A nanobody against a Pseudomonas thioesterase

The target is a thioesterase from an unclassified Pseudomonas: MDRNTFTPEQIIEASEALIHRRPIIVRRQVRWGDCDPAQVVYTPRFAEYAVAAAAFFFDDVFGKAFIARRADKSFGYPLRALSFEFEKSLTPHELFDMRVEVSAIRSRTFELTITGLRLDGEVAFRCLFVPICIAVDERRALPLPAEVRTALEEYMAECTTA

The starting nanobody, numbered sequentially along its chain, is: QVQLVESGGGLVQPRGSLRLSCAASGFTFSDYAMSWYRQAPGKEREMVSTILGSGRIANYSDSVKGRFTISRDNAKNTVYLHMNSLKPEDTAVYYCNAVNMFNPPWGQGTQVTVSS

Predicted starting complex, target first:
């Protein structure tokens, strides 16, 4: 009997799970509490979905507690910008994937493109997710640390097949 | 407006060489990894090679590895594809684009034809 797969019920119990690493893909279930009276996901919830997917990316690429614990190291990575293009609705109990890709690496910021995919392959949304490196105590933008830049570059290289 | 203009294609004999160029404008070129793609008649567009924004790492598809070299000049906002030991199978329209850019445009491409 093939035990290498899991069912939607197993995913529901976890609510969200990392299912692939290069690129990072996070599978999540839409909950009734995410939806408006028309039974589609309430627009502000998509920001929460994107932040959750980004957290999996940060933990995998930069190590645990990247956002939460590293703030006491005099720098942080708050969002500079977050934007969405919506293409298809998501409905209660629906499973969907979020694929995280690096699109740009700048002096003080970097850009993630987070694509929401229905399991039938249709794009539900695309998100541009833009963290900026700052000095926490001064709230001043800083150049990306070399180790962060290198990790982003290596992630991009691993996601493009050779 | 983001623009990508490919050039340098042409008719070449087998085992010949060509250098393709892609002039980019309308965005901060060095912030993005760039790829070359190609599309032969009746086939899907396929990735040929990718180079990081810094130029530090380049990747190649198996079909071109060892024969093609990607490079970039960030001062000129230009990415190049140096093609050596060309084969008839390399006949295609070649395009460049920024990797994972949000809603990227495609240029017209440049035709490469390798005759026997």
């Amino acid at each position: 009997m093939d035990r290498n797969t899991f069912t939607p019920e197993q995913i529901i119990e976890a609510s969200e799970a990392l299912i692939h690493r290069r690129p990072i893909i996070v599978r999540r279930q839409v909950r009734w509490g995410d939806c408006d009276p028309a039974q589609v996901v309430y627009t502000p919830r998509f920001a929460e979905y994107a932040v959750a997917a980004a957290a999996f990316f940060f933990d995998d690429v930069f190590g645990k507690a990247f956002i939460a614990r590293r703030a006491d190291k005099s720098f942080g990575y708050p969002l500079r910008a977050l934007s969405f293009e919506f293409e298809k609705s998501l409905t209660p109990h629906e499973l969907f994937d979020m694929r995280v890709e690096v699109s740009a690496i700048r002096s003080r910021t970097f850009e993630l493109t987070i694509t929401g995919l229905r399991l039938d392959g249709e794009v539900a949304f695309r998100c541009l997710f833009v963290p900026i490196c700052i000095a926490v105590d001064e709230r001043r933008a800083l150049p990306l640390p070399a180790e962060v830049r290198t990790a982003l570059e290596e992630y991009m290289a691993e996601c493009t097949t050779a | 407006q983001v623009q990508l203009v490919e050039s340098g294609g042409g008719l070449v004999q087998p085992r010949g060489s060509l250098r393709l160029s892609c002039a980019a404008s309308g965005f901060t070129f060095s912030d993005y990894a760039m790829s070359w793609y190609r599309q032969a008649p009746g086939k899907e567009r396929e990735m040929v090679s990718t180079i990081l924004g810094s130029g530090r790492i380049a990747n190649y598809s198996d079909s071109v590895k060892g024969r093609f070299t990607i490079s970039r000049d960030n001062a000129k906002n230009t990415v190049y594809l140096h093609m050596n030991s060309l084969k008839p199978e390399d006949t295609a329209v070649y395009y460049c684009n920024a990797v994972n850019m949000f809603n990227p445009p495609w240029g017209q491409g440049t035709q490469v034809t390798v005759s026997s």

All structures and binding outcomes here come from computation, not experiment.

The first mutant swaps the binder's Asn100 to Phe. This CDR3 asparagine lies against the target's Glu101 and Ser103 and hydrogen-bonds to the backbone of Val102. On this prediction, the swap would make binding weaker. The ring reaches target Cys159 and Thr160, but the bond to Val102 goes, as does binder Val99's contact with target Met156. Added bulk apparently cannot replace a well-placed polar group.

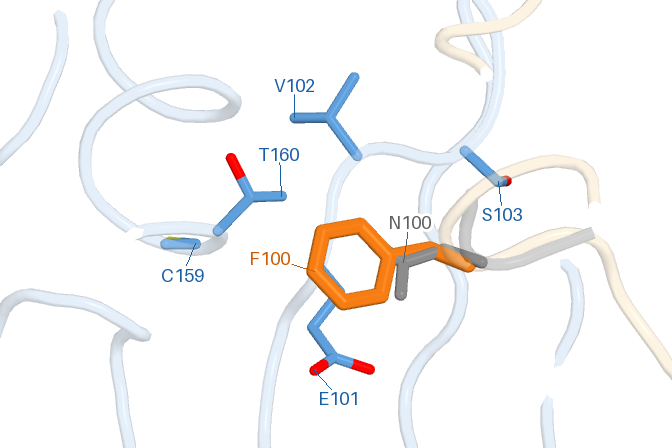
Asn100 to Phe is shown near target Glu101, Val102, Ser103, Cys159 and Thr160, with the old side chain gray, the new one orange and target residues blue. Throughout, dashed lines are the polar contacts of just the one model drawn; the description keeps to bonds found in a majority of the models.

The next mutant combines Tyr32 to Ser and Ala33 to Ser in CDR1. The tyrosine rests on target Ser103 and Ala104 and hydrogen-bonds to Arg106, while the alanine grazes Met156. With these swaps, binding is predicted to weaken greatly. No reliable complex emerges. Losing the ring's broad surface is a plausible cause, though either swap could contribute.

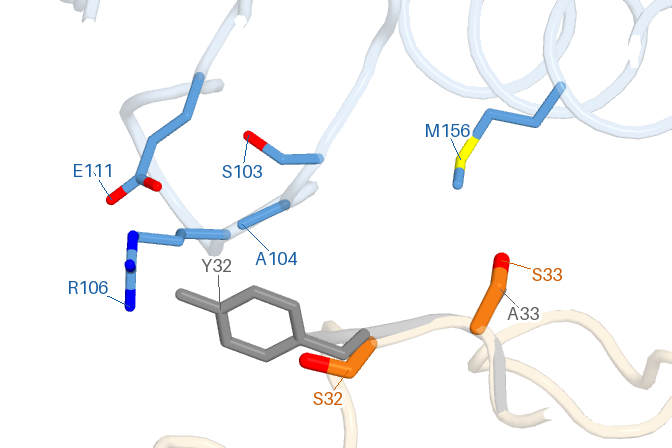
Tyr32 to Ser and Ala33 to Ser are overlaid on the earlier pose, near target Ser103, Ala104, Arg106 and Met156.

Asp31 to Ile comes with Thr50 to Lys. The aspartate forms a salt bridge with target Arg106 and a backbone hydrogen bond with Ile105; the threonine, in CDR2, touches target Thr160. Adding the pair should make predicted binding much weaker. The binder's placement becomes uncertain. Isoleucine cannot form the salt bridge, and lysine may be too long and charged for its site.

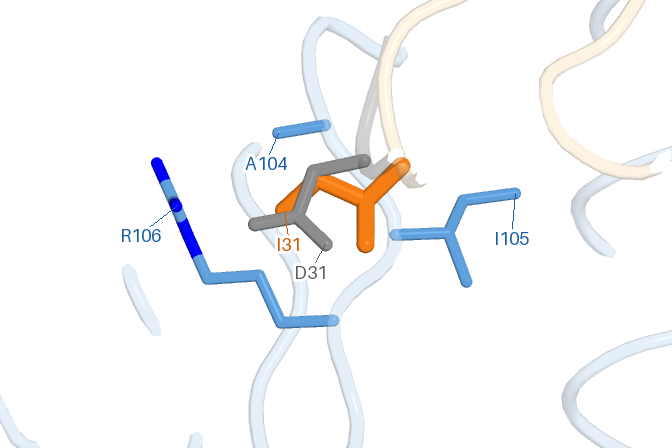
Asp31 to Ile is overlaid on the earlier pose, near target Ala104, Ile105 and Arg106.

Another mutant pairs Asp31 to Gly with Ser54 to Val. Asp31 is the partner of target Arg106, and Ser54 in CDR2 hydrogen-bonds to Glu153 on a target helix. On this prediction, binding would be far weaker. The model finds no dependable arrangement, perhaps because two polar anchors disappear together.

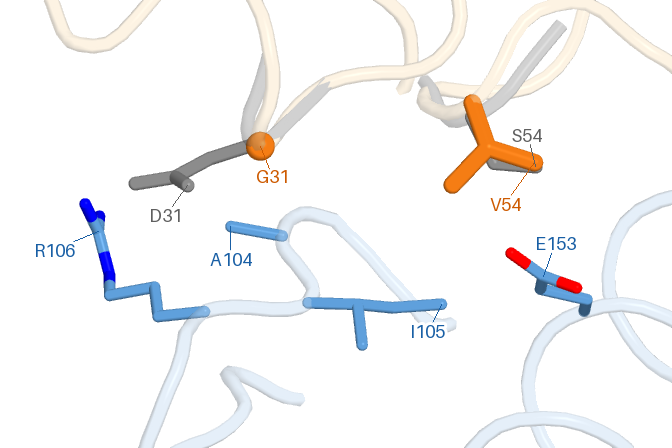
Asp31 to Gly and Ser54 to Val are overlaid on the earlier pose, near target Ile105, Arg106 and Glu153.

Tyr32 to Asn and Ile57 to Val alter the ring over target Ser103 and Ala104 and a CDR2 side chain touching Ala157. If both are introduced, binding is expected to weaken sharply. No trustworthy pose results. Both replacements are smaller and may leave gaps.

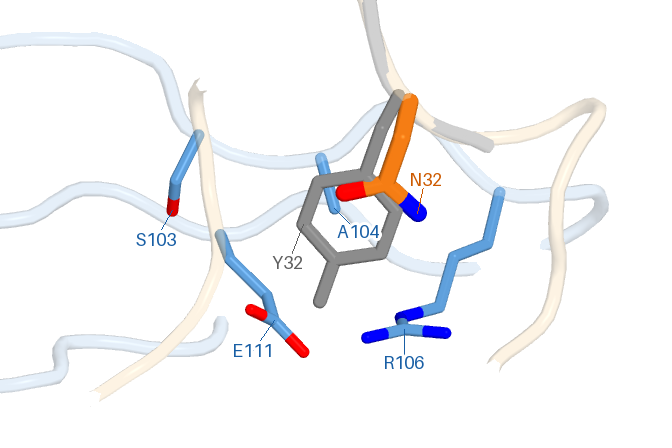
Tyr32 to Asn is overlaid on the earlier pose, near target Ser103, Ala104, Arg106 and Glu111.

Leu52 to Met changes a CDR2 residue that leans on target Glu153. The swap should make predicted binding tighter. Methionine touches Glu153, Met156 and Ala157, suggesting that its flexible, unbranched chain follows the helix surface better. Binder Ile57 shifts from Ala157 to Glu153, and binder Ser54 gains a backbone hydrogen bond to that glutamate, although binder Arg56 loses its salt bridge there. This mutant becomes the best design so far.

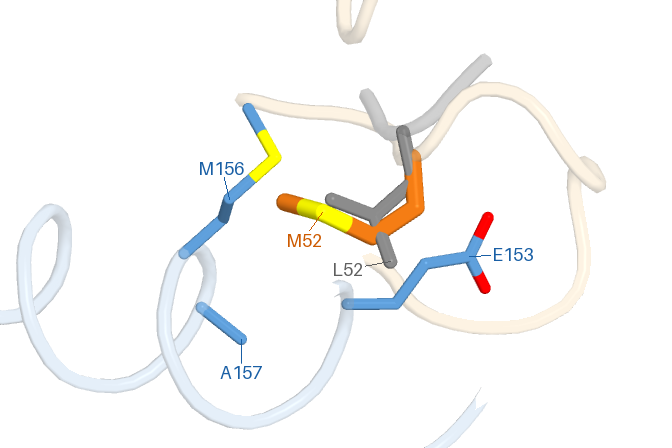
Leu52 to Met is shown with target Glu153, Met156 and Ala157.

With Met52 in place, Asp31 to Glu and Tyr32 to Arg change the residues facing target Arg106 and Ser103 to Ala104, respectively. On this prediction, the pair would make binding much weaker. Glu31 keeps the salt bridge, and Arg32 adds one to target Glu111, but also brings positive charge close to Arg106. That repulsion or the missing ring may outweigh the gain.

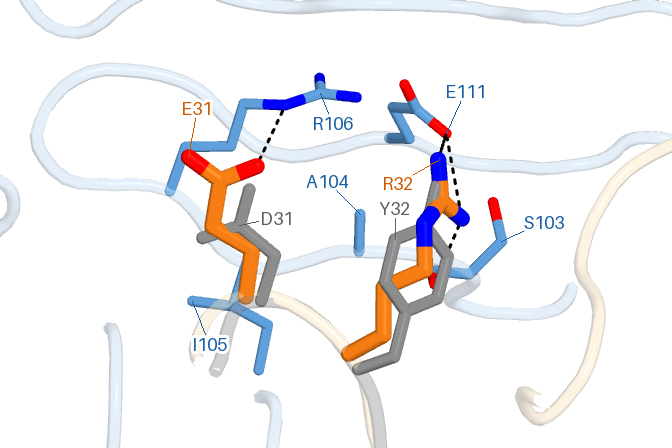
Asp31 to Glu and Tyr32 to Arg are shown with target Ser103, Ala104, Ile105, Arg106 and Glu111.

Asn100 to Arg and Phe102 to Leu both fall in CDR3. The asparagine bonds to the backbone of target Val102, and the phenylalanine covers target Glu85, Arg126 and Leu128. With these swaps, predicted binding drops steeply. The complex is no longer modelled with confidence. Arginine may be too long to reproduce the backbone bond, and leucine offers less surface than the ring.

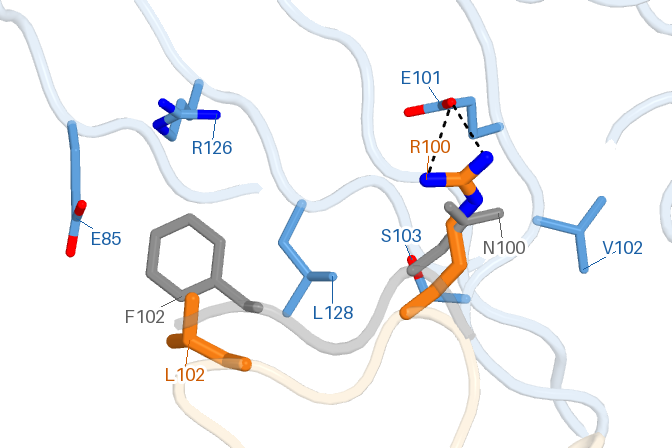
Asn100 to Arg and Phe102 to Leu are shown with target Glu85, Glu101, Val102, Arg126 and Leu128.

Ser54 to Asn and Phe102 to Tyr change a hydrogen-bond partner of target Glu153 and the ring on Glu85, Arg126 and Leu128. Adding them should make modelled binding far weaker. Asn54 keeps a side-chain bond to Glu153 but loses the backbone one; Tyr102 bonds to Glu85 but leaves Leu128. These modest shifts do not readily explain so large a decline.

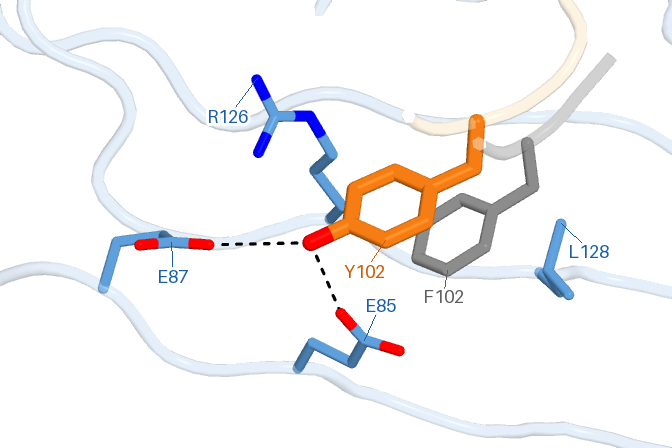
Phe102 to Tyr is shown with target Glu85, Glu87, Arg126 and Leu128.

Val99 to Leu and Asn103 to Ser alter a CDR3 residue touching target Met156 and another that by now has no consistent contact. On this prediction, binding would be stronger. Leu99 settles against target Thr160, as does the binder's framework Met47, while Ser103 only brushes target Arg126. Fuller nonpolar packing around Thr160 is a likely reason, though the swaps are not tested separately. Both carry forward.

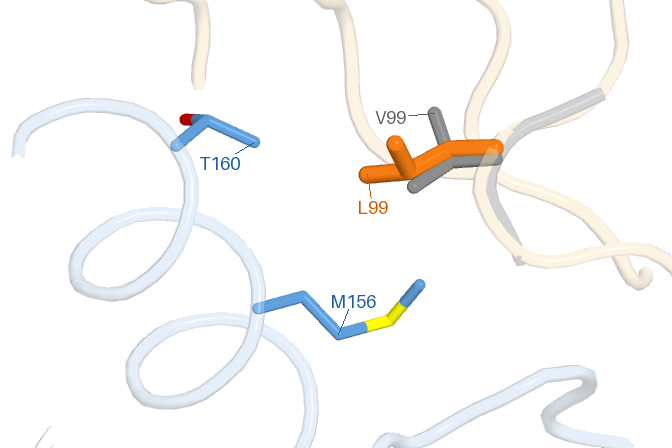
Val99 to Leu is shown with target Met156 and Thr160.

Leu99 to Phe and Asn100 to Asp change the contact with target Thr160 and the residue beside Glu101 that bonds to the Val102 backbone. If both are introduced, binding is expected to weaken severely. No convincing pose is found. Aspartate lacks the amide's hydrogen-bond donor and may repel Glu101, while the ring may crowd the helix.

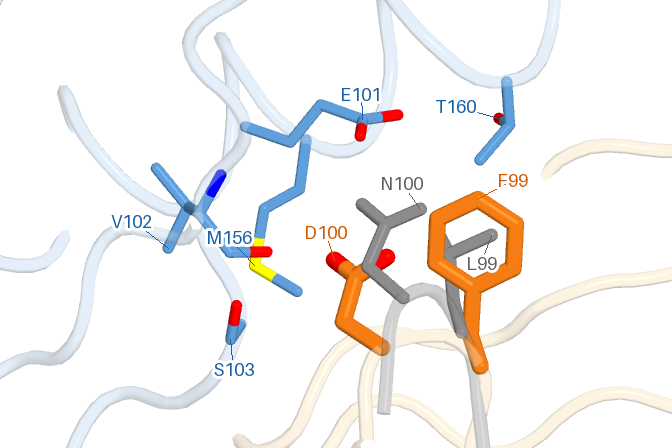
Leu99 to Phe and Asn100 to Asp are shown with target Glu101, Val102, Met156 and Thr160.

Met52 to Phe replaces the chain spanning target Glu153, Met156 and Ala157. This swap should make predicted binding much weaker. The ring keeps Met156 and Ala157, but both it and binder Ile57 lose touch with Glu153. A rigid ring seems to fit this helix poorly.

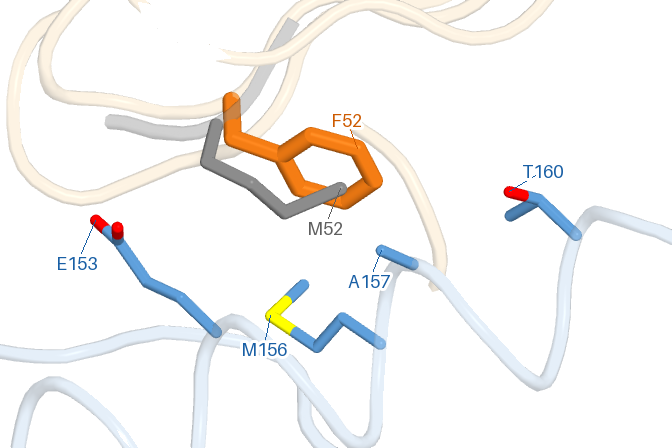
Met52 to Phe is shown with target Glu153, Met156, Ala157 and Thr160.

Met52 to Tyr replaces the same methionine, with its three contacts on the target helix. On this prediction, binding would be far weaker. Tyrosine adds a hydrogen bond to target Thr160, yet the same two contacts with Glu153 vanish. Shape appears to matter more here than an extra polar bond.

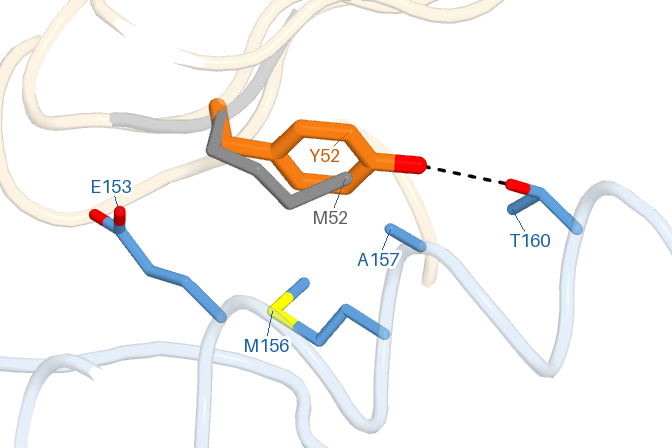
Met52 to Tyr is shown with target Glu153, Met156, Ala157 and Thr160.

Thr50 to Val and Phe102 to Arg change a residue on target Thr160 and the ring now lying on Glu85 and Arg126. With these swaps, binding is predicted to improve. Val50 keeps its contact, with a methyl in place of a hydroxyl. Arg102 forms a salt bridge with Glu85 and lies along Arg126 despite their like charges. The bridge, the less polar packing or both may account for the gain, and the pair joins the best design so far.

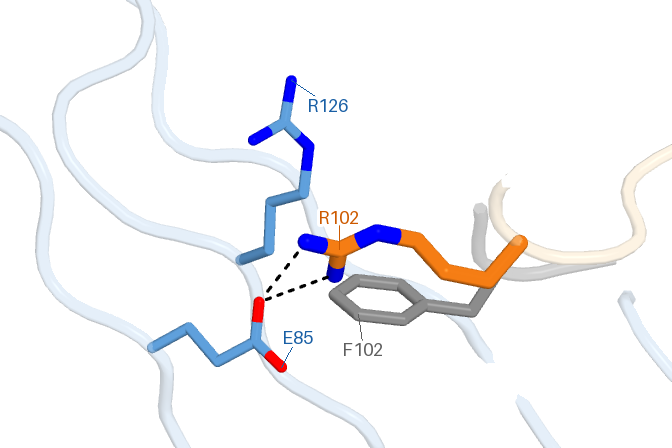
Phe102 to Arg is shown with target Glu85 and Arg126.

Leu99 to Ala and Asn100 to Asp alter the residues meeting target Thr160 and the Val102 backbone. Adding them should make predicted binding much weaker. The binder has no well-defined position. Alanine may leave a hollow, but Asp100 now accompanies a steep loss with both a larger and a smaller neighbor, which casts suspicion on the aspartate.

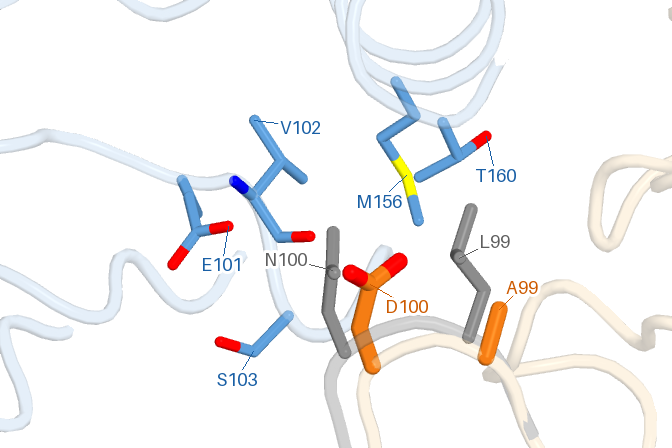
Leu99 to Ala and Asn100 to Asp are shown with target Glu101, Val102, Met156 and Thr160.

Tyr32 to Met changes only the residue resting on target Ser103 and Ala104. On this prediction, the swap would make binding far weaker. Methionine touches the same two residues, so the contacts alone do not explain the loss. The flat ring may cover the strand better or steady CDR1.

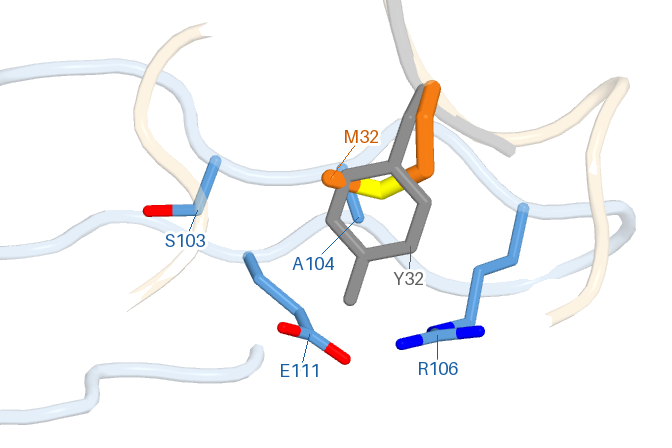
Tyr32 to Met is shown with target Ser103, Ala104, Arg106 and Glu111.

Ser30 to Ile changes a CDR1 residue that just skims target Ile105. If it is introduced, binding is expected to stay about the same. Isoleucine makes no lasting contact, suggesting that this position lies outside the working interface. Ser30 stays.

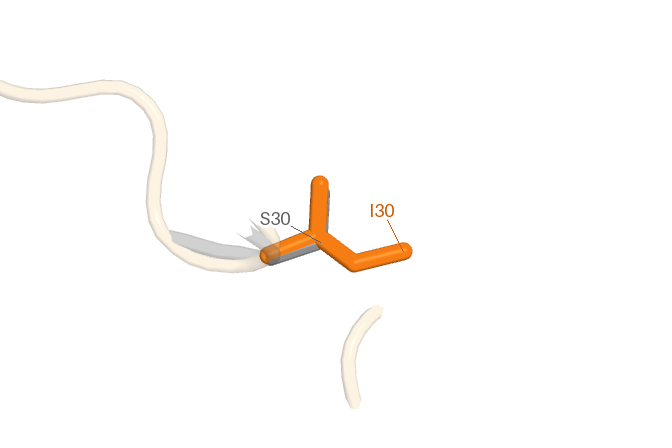
Ser30 to Ile is shown, with no target residue near enough to draw.

Asp31 to Gly and Ser54 to Glu change the partners of target Arg106 and Glu153. The pair should make predicted binding much weaker. Gly31 keeps the backbone bond to Ile105 but loses the salt bridge. Glu54 gains a bridge to target Arg149 while placing negative charge beside Glu153. The new bridge apparently cannot offset these costs.

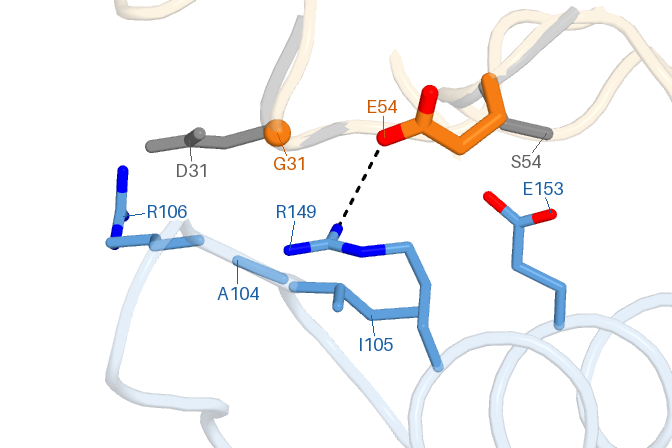
Asp31 to Gly and Ser54 to Glu are shown with target Ile105, Arg106, Arg149 and Glu153.

The best design overall carries Thr50 to Val, Leu52 to Met, Val99 to Leu, Phe102 to Arg and Asn103 to Ser. It is confidently modelled and predicted to bind far better than the start.

Its sequence is: QVQLVESGGGLVQPRGSLRLSCAASGFTFSDYAMSWYRQAPGKEREMVSVIMGSGRIANYSDSVKGRFTISRDNAKNTVYLHMNSLKPEDTAVYYCNALNMRSPPWGQGTQVTVSS

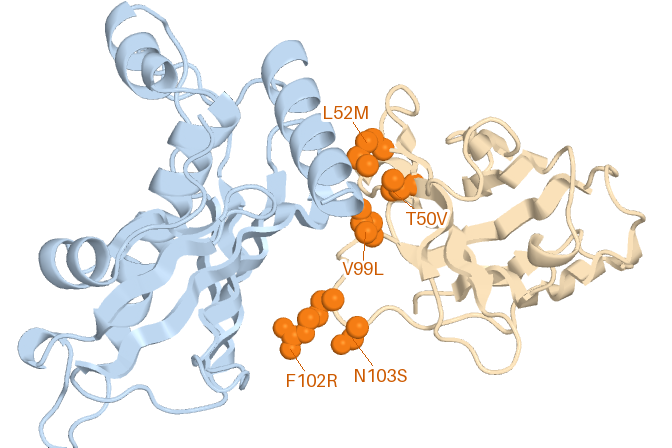
The whole final complex is shown with the target pale blue, the binder pale orange and the changed side chains as orange spheres.

Along the target helix from Glu153 to Thr160, the predictions favor nonpolar side chains of moderate size: flexible Met52, supported by Ile57, and Met47, Val50 and Leu99 around Thr160. Binder Ser54 and Asn59 add hydrogen bonds to target Glu153 and the Ala157 backbone. On the neighboring strands and loop, they favor Tyr32 over target Ser103 and Ala104, a neutral Asn100 bonding to the Val102 backbone, and Asp31 and Arg102 opposite the charges of target Arg106 and Glu85.

Single swaps argue against aromatic rings at binder positions 52 and 100 and against giving up the ring at 32. Paired swaps suggest, less firmly, keeping the acid at 31 and the serine at 54, and avoiding charge at 100. On this target, a new hydrogen bond or salt bridge seems seldom to repay the loss of an existing fit.